Mutations in a minibinder against a Methanolobus YbhB/YbcL protein

The target is a YbhB/YbcL family Raf kinase inhibitor-like protein from Methanolobus.

Target sequence: MRVVSSAFENGETIPAKYTCEGENISPPLQFYDLPSTTMSLVVMVDGIDSSSGTMTHWIVWNIPFVEAIAENSVPGVEGMNGFNEVSYCGPCPSSGTHSYYFMVYALDTRLDLRTGTSRNEVENAMRSHIIDKGELMGKFGKSRA

Starting minibinder sequence: MKTAEEVIKLIKEEEELDSKEEFEEFVKKNFKDEDEFYEYEHKIYSAMMDALFDGEKLPKTYEEFKELLEKYLKR

Folding the sequences together gives this model.
């Protein structure tokens, strides 16, 4: 499975629109080569954090078998992010340029989890059901020209 | 290959930089080039994902993070 965005290419700068310096909305995503047996998709957006490893910016599960997700959308059930919100929270580094990973998992089931479920609980529920995954990475930070 | 502790220190140092010039000097000091810096960033993320899907809990402290990274950065 391949994950791309019409808004930025892998390894390139995430437009400010999808960050705290702009509208702070989720970017558009497109998927290729989804397994035909896919029952649901999971999106996890993570940043690197020097103090505890990763920071969750977005987690959404029970996304139906679709080839695209529109920007500023809630395509499934949202979980608790690392900022204690049930939403997308875009890149907002205080300093430096950081990498943000848009992970997408294809599952052979749907998950029976409530809105606001923790990252760890979602991972536990999905682990044995992952049939494919894709990664898209974007960078964002203070202007470095 | 840098150790987990060295990489965490470098990421923390990078997080504190305020300018393009500071970042360029940081990279020149510590890495071959920017690509090598981002390769280490990706290695950390991959190690953390391997740990989480093995059933490890998210680290809450620097020491917990370092211990997980030491275990999972080894290939």

All structures and binding outcomes here are computed predictions, and none comes from an assay.

Problem. Characterise the predicted effect of the binder mutation Tyr38Asn on binding to the target.

Solution. Predicted binding is essentially unaltered, so the starting design remains the reference, the best design so far. Tyr38, in the binder's third helix, rests against target Lys139. Asparagine hydrogen-bonds to that lysine instead, and binder Glu34 gains a salt bridge to it. These polar contacts may make up for the missing ring.

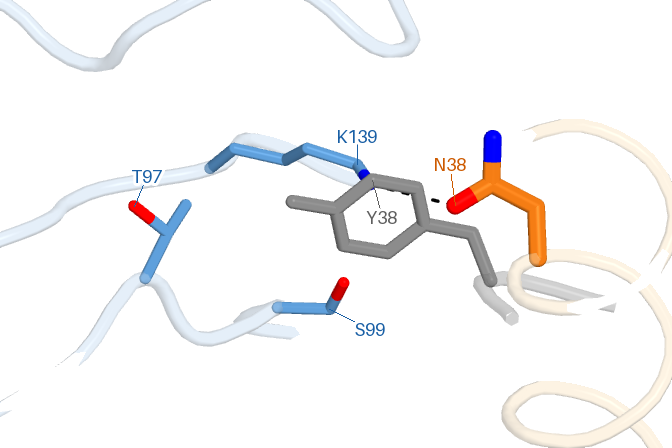
Tyr38Asn near target Thr97, Ser99 and Lys139, with the old side chain gray, the new one orange and target residues blue. The close-ups each come from a single predicted structure, whose polar contacts are dashed; only those that persist from model to model count as bonds in the text.

Problem. Describe how the Glu41Arg candidate is expected to bind compared with the reference.

Solution. It is expected to bind far more weakly and is dropped. Glu41, also in the third helix, lies against target Ile48 and hydrogen-bonds to target Ser99. With arginine, no reliable bound arrangement emerges. A longer, positively charged side chain may not fit against these strand residues.

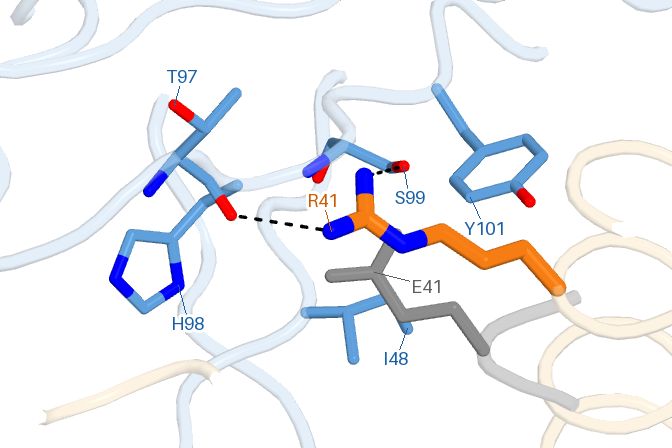
Glu41Arg beside target Ile48, Thr97, His98, Ser99 and Tyr101.

Problem. A quick check on Glu15Arg: is it a predicted gain, loss or wash?

Solution. A wash, so the reference stands. Glu15, in the binder's first helix, hydrogen-bonds to target Ser50 and touches His98, but sits near the like charge of target Asp49. Arginine removes that repulsion and hydrogen-bonds to target His98 and the Ile48 backbone, while its own backbone bonds to Ser95. The Ser50 bonds go, as does binder Ile11's contact with target Ile48, so gains and losses plausibly cancel.

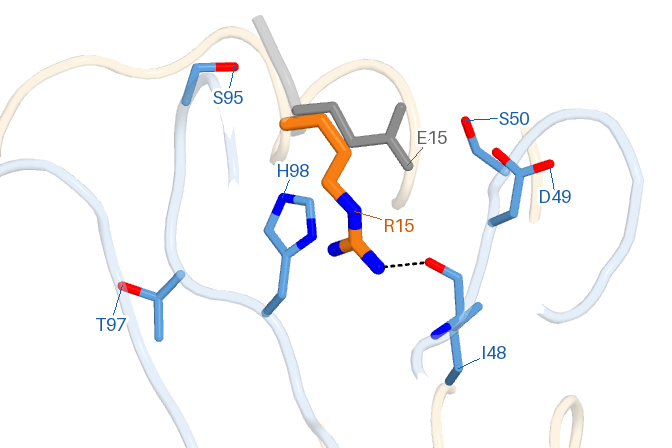
Glu15Arg among target Ile48, Asp49, Ser50, Ser95, Thr97 and His98.

Problem. What does Leu17Val do to the modelled strength of the complex?

Solution. Nothing notable, and it is not kept. Binder Leu17 sits in a loop and only grazes target Ser95 and Gly96. Valine settles against Gly96, and its backbone hydrogen-bonds to both residues. These added contacts bring no evident advantage.

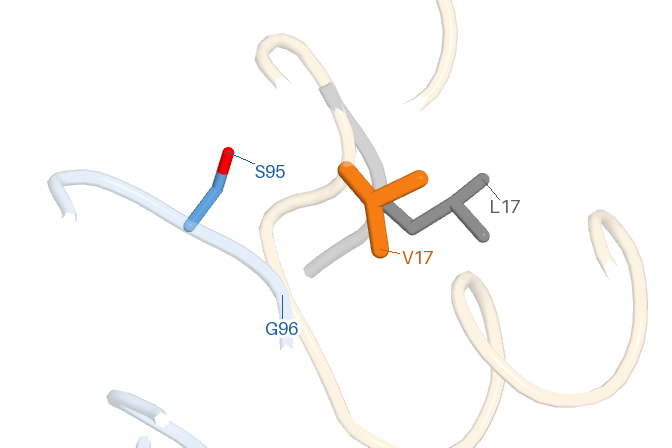
Leu17Val next to target Ser95 and Gly96.

Problem. Is Met48Ala predicted to impair binding to the target?

Solution. Yes, predicted binding is impaired, and methionine stays. From the third helix, binder Met48 reaches target Gly53, whereas alanine just brushes Thr54. Binder Ile11, Glu15 and Phe53 also lose packing against target Ile48, Ser50 and Met126, respectively. The long nonpolar side chain may fill space that helps seat the wider interface.

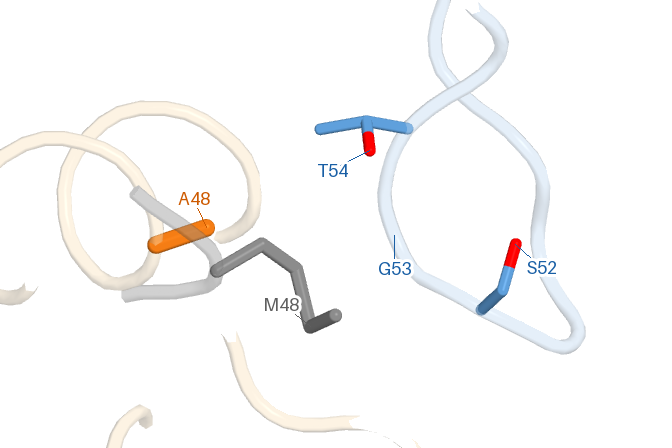
Met48Ala facing target Ser52, Gly53 and Thr54.

Problem. Going by the predictions, is Glu41Gln worth synthesizing for tighter binding?

Solution. Probably not, since predicted binding looks unchanged, and the reference keeps its glutamate. Glutamine preserves the hydrogen bond to target Ser99 but gives up the contact with Ile48. This suggests that position 41 can do without a negative charge if the side chain keeps a similar size and a polar tip.

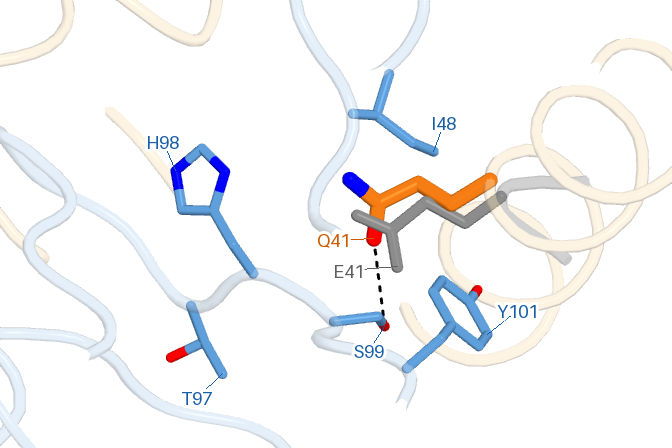
Glu41Gln with target Ile48, Thr97, His98, Ser99 and Tyr101.

Problem. Characterise the predicted effect of Met48Asp on binding.

Solution. Predicted binding suffers, and the candidate is set aside. Aspartate loses methionine's contact with target Gly53 and scarcely reaches Ser52. The binder shifts, gaining contacts that include a salt bridge from its Asp50 to target Lys133, while its Phe53 leaves target Tyr105 and Met126. As with alanine, a short side chain seems unable to replace methionine's nonpolar reach.

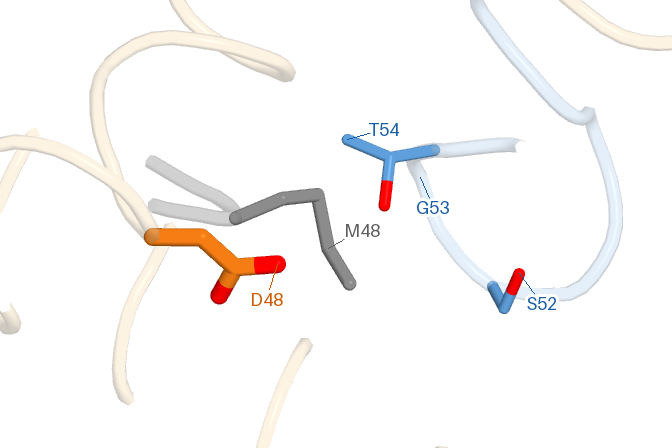
Met48Asp near target Ser52, Gly53 and Thr54.

Problem. How is the Asp18Asn candidate expected to bind relative to the reference?

Solution. It is expected to bind about as well, so nothing is carried forward. Binder loop residue 18 makes only glancing contact with target Ser95, whether it is aspartate or asparagine. Its charge appears to matter little.

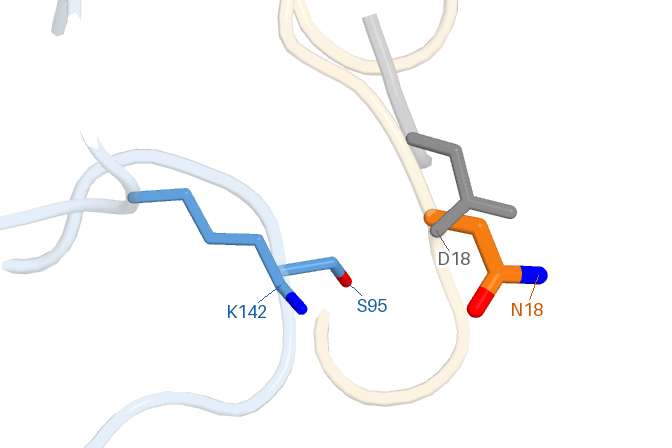
Asp18Asn near target Ser95 and Lys142.

Problem. Is Asp18Pro a gain, a loss or a wash in predicted binding?

Solution. A large loss, and aspartate stays. No dependable complex is modelled, which the faint original contact with target Ser95 cannot explain. Proline restricts the backbone and lacks an amide hydrogen, so it may distort a loop that accepts both aspartate and asparagine.

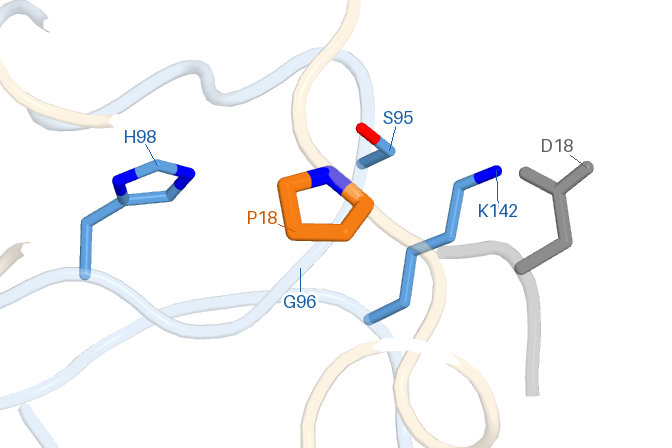
Asp18Pro, laid onto the earlier design's pose, with target Ser95, Gly96, His98 and Lys142.

Problem. What does Phe65Ser do to the computed strength of the complex?

Solution. It weakens it, so phenylalanine is retained. Phe65, in the binder's fourth helix, covers target Ser50, Ser52 and Gly53, while serine makes no lasting contact. Binder Ile11 also loses target Ile48 and Ser50, and binder Pro59 loses Ser52. A broad ring probably suits this stretch because such small target residues leave room for it to lie close.

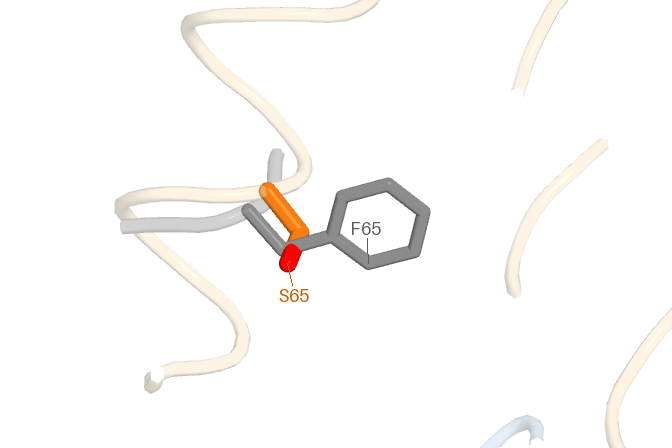
Phe65Ser, with the old binder laid onto the new pose and no target residue close enough to be drawn.

Problem. Does Tyr45Arg impair predicted binding?

Solution. Yes, and the reference is unchanged. Tyr45, in the binder's third helix, hydrogen-bonds to target Asp46 and nestles against Asp46, Ile48, Thr54, Tyr101 and Met103. Arginine could in principle pair with the aspartate, yet it yields no trustworthy placement. This partly hydrophobic patch seems to favor a ring with a polar tip over a flexible, charged chain.

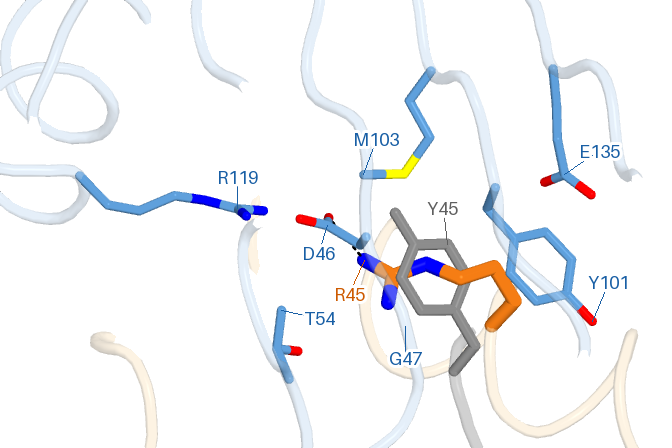
Tyr45Arg among target Asp46, Gly47, Thr54, Tyr101, Met103, Arg119 and Glu135.

Problem. If the goal is tighter binding, do the predictions make Phe53Tyr worth synthesizing?

Solution. Yes, likely so: predicted binding improves, and this candidate becomes the reference. Binder Phe53, in the third helix, touches target Tyr105, Glu123, Met126, Arg127 and Ile130. Of these, tyrosine keeps only Arg127, both packing against it and bonding to it through the backbone. Meanwhile, binder Lys57 and Leu58 gain contacts with target Asn120 and Arg119, respectively. The hydroxyl shows no hydrogen bond of its own, so the benefit may come from the neighboring loop settling onto the target's helix.

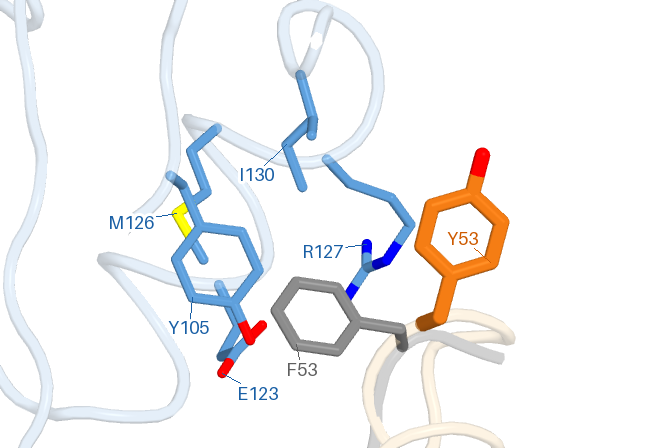
Phe53Tyr beside target Tyr105, Glu123, Met126, Arg127 and Ile130.

Problem. Characterise the predicted effect of Tyr38Thr on the reference, which now carries Tyr53.

Solution. Predicted binding suffers badly, and the mutation is discarded. Tyr38 leans on target Lys139, but threonine gives no credible bound structure. Asparagine was tolerated in the starting design, so losing the ring is unlikely to be the whole cause. Threonine branches close to the backbone and may unsettle the helix or fail to reach the lysine.

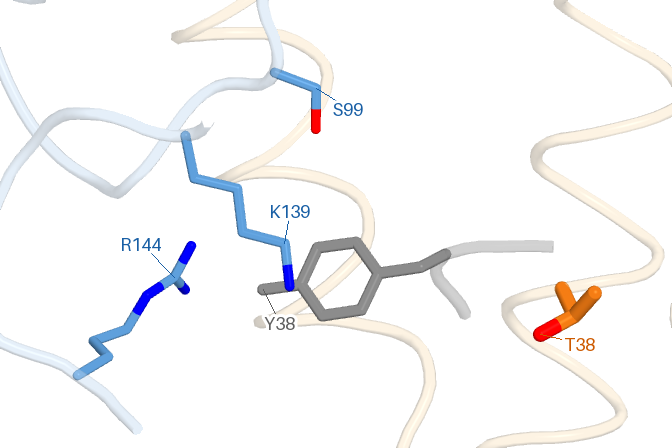
Tyr38Thr, laid onto the earlier design's pose, with target Ser99, Lys139 and Arg144.

Problem. Describe the expected binding of the Glu41Gly candidate compared with the reference.

Solution. It is expected to bind much more weakly and is not adopted. Glycine cannot make glutamate's hydrogen bond to target Ser99 and hardly meets Ile48 or Tyr101. Binder Tyr45 also loses target Ile48, and binder Lys57 and Leu58 lose target Asn120. Removing the side chain probably leaves a gap and may loosen the helix.

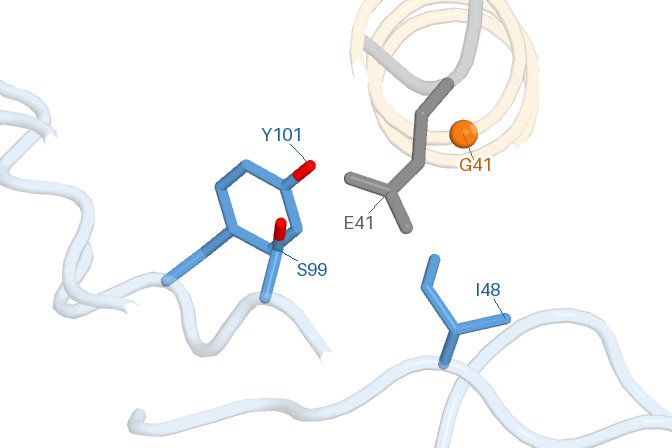
Glu41Gly opposite target Ile48, Ser99 and Tyr101.

Problem. Does Leu58Thr come out as a predicted gain, loss or wash?

Solution. A loss, so leucine stays. Binder loop residue Leu58 lies against target Arg119, and its backbone hydrogen-bonds to Asn120. Threonine merely skims target Ser52 and Asn120, and binder Lys57 loses its Asn120 contact too. Leucine's longer nonpolar side chain likely holds the loop against this helix.

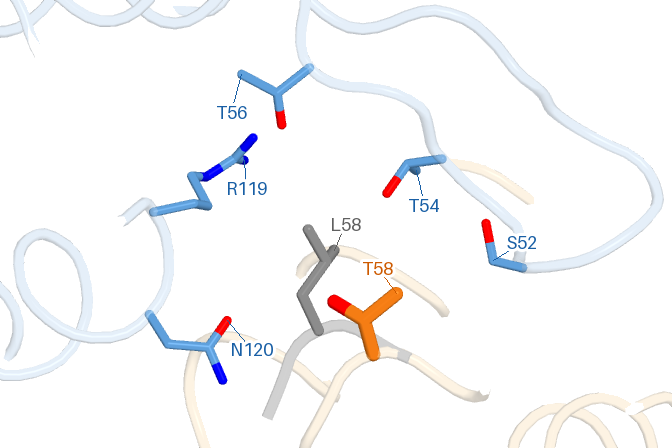
Leu58Thr near target Ser52, Thr54, Thr56, Arg119 and Asn120.

Problem. What does Glu15Gln do to the modelled strength of the complex?

Solution. It strengthens it, and Gln15 joins Tyr53 in the new reference. Glutamine removes the like charge beside target Asp49 and trades the Ser50 bonds for hydrogen bonds to target His98 and the Ile48 backbone. Its own backbone keeps a bond to target Ser95 and adds one to Gly96. Binder Glu34 gains a salt bridge to target Lys139, while binder Ile11 loses target Ser50. Arginine also removed the repulsion, without benefit in the starting design, so the compact neutral amide may additionally fit better.

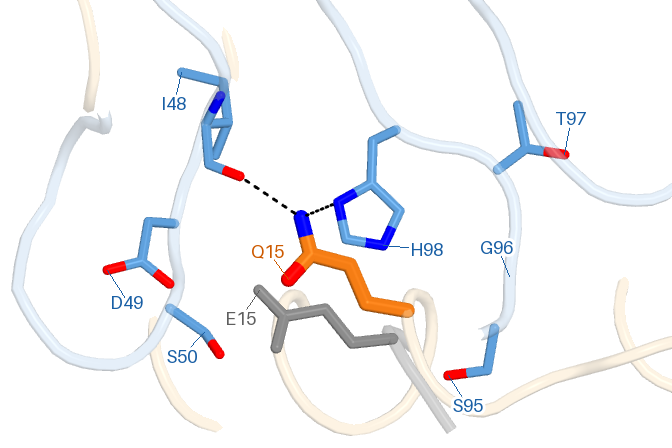
Glu15Gln among target Ile48, Asp49, Ser50, Ser95, Gly96, Thr97 and His98.

Problem. Is Glu41Tyr predicted to impair binding?

Solution. Yes, severely, and glutamate stays. Where glutamate touches target Ile48 and bonds to Ser99, tyrosine spreads over Ile48, His98, Ser99 and Tyr101 and bonds to the Ser99 backbone. However, binder Gln15, Leu17 and Glu34 lose their bonds to target His98, Gly96 and Lys139, respectively. The bulky ring seems to win local contacts at the expense of those around it.

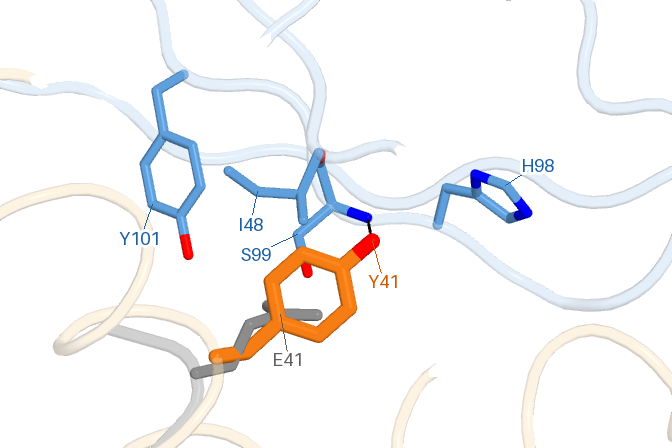
Glu41Tyr against target Ile48, His98, Ser99 and Tyr101.

The best design overall carries Phe53Tyr and Glu15Gln. It is predicted to bind far better than the starting design, with a confidently modelled interface.

Final sequence: MKTAEEVIKLIKEEQELDSKEEFEEFVKKNFKDEDEFYEYEHKIYSAMMDALYDGEKLPKTYEEFKELLEKYLKR

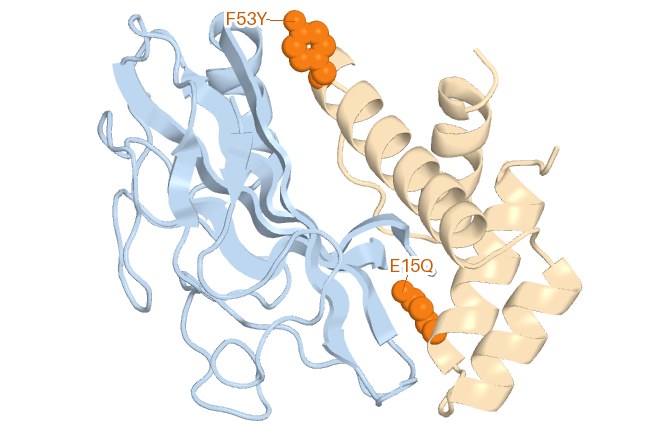
The final complex, with the target pale blue, the binder pale orange and the side chains that differ from the start as orange spheres.

On the target's strands, the predictions favor tyrosine at binder position 45, against target Asp46 and its hydrophobic neighbors, and glutamate or glutamine at 41, bonding to target Ser99. Binder position 38 accepts tyrosine or asparagine beside target Lys139. Near target Asp49 and His98, neutral glutamine is preferred at binder position 15.

They also favor large nonpolar side chains, binder Met48 and Phe65, near the small target residues from Ser50 to Gly53. On the target's helical face, binder Tyr53 suits target Arg127 and binder Leu58 suits target Arg119.

The binder changes they disfavor are smaller side chains at 48, 58 and 65, arginine at 45, threonine at 38, proline at 18, and glycine, arginine or tyrosine at 41. Extra contacts at one position are no sure gain, especially when established contacts elsewhere are lost.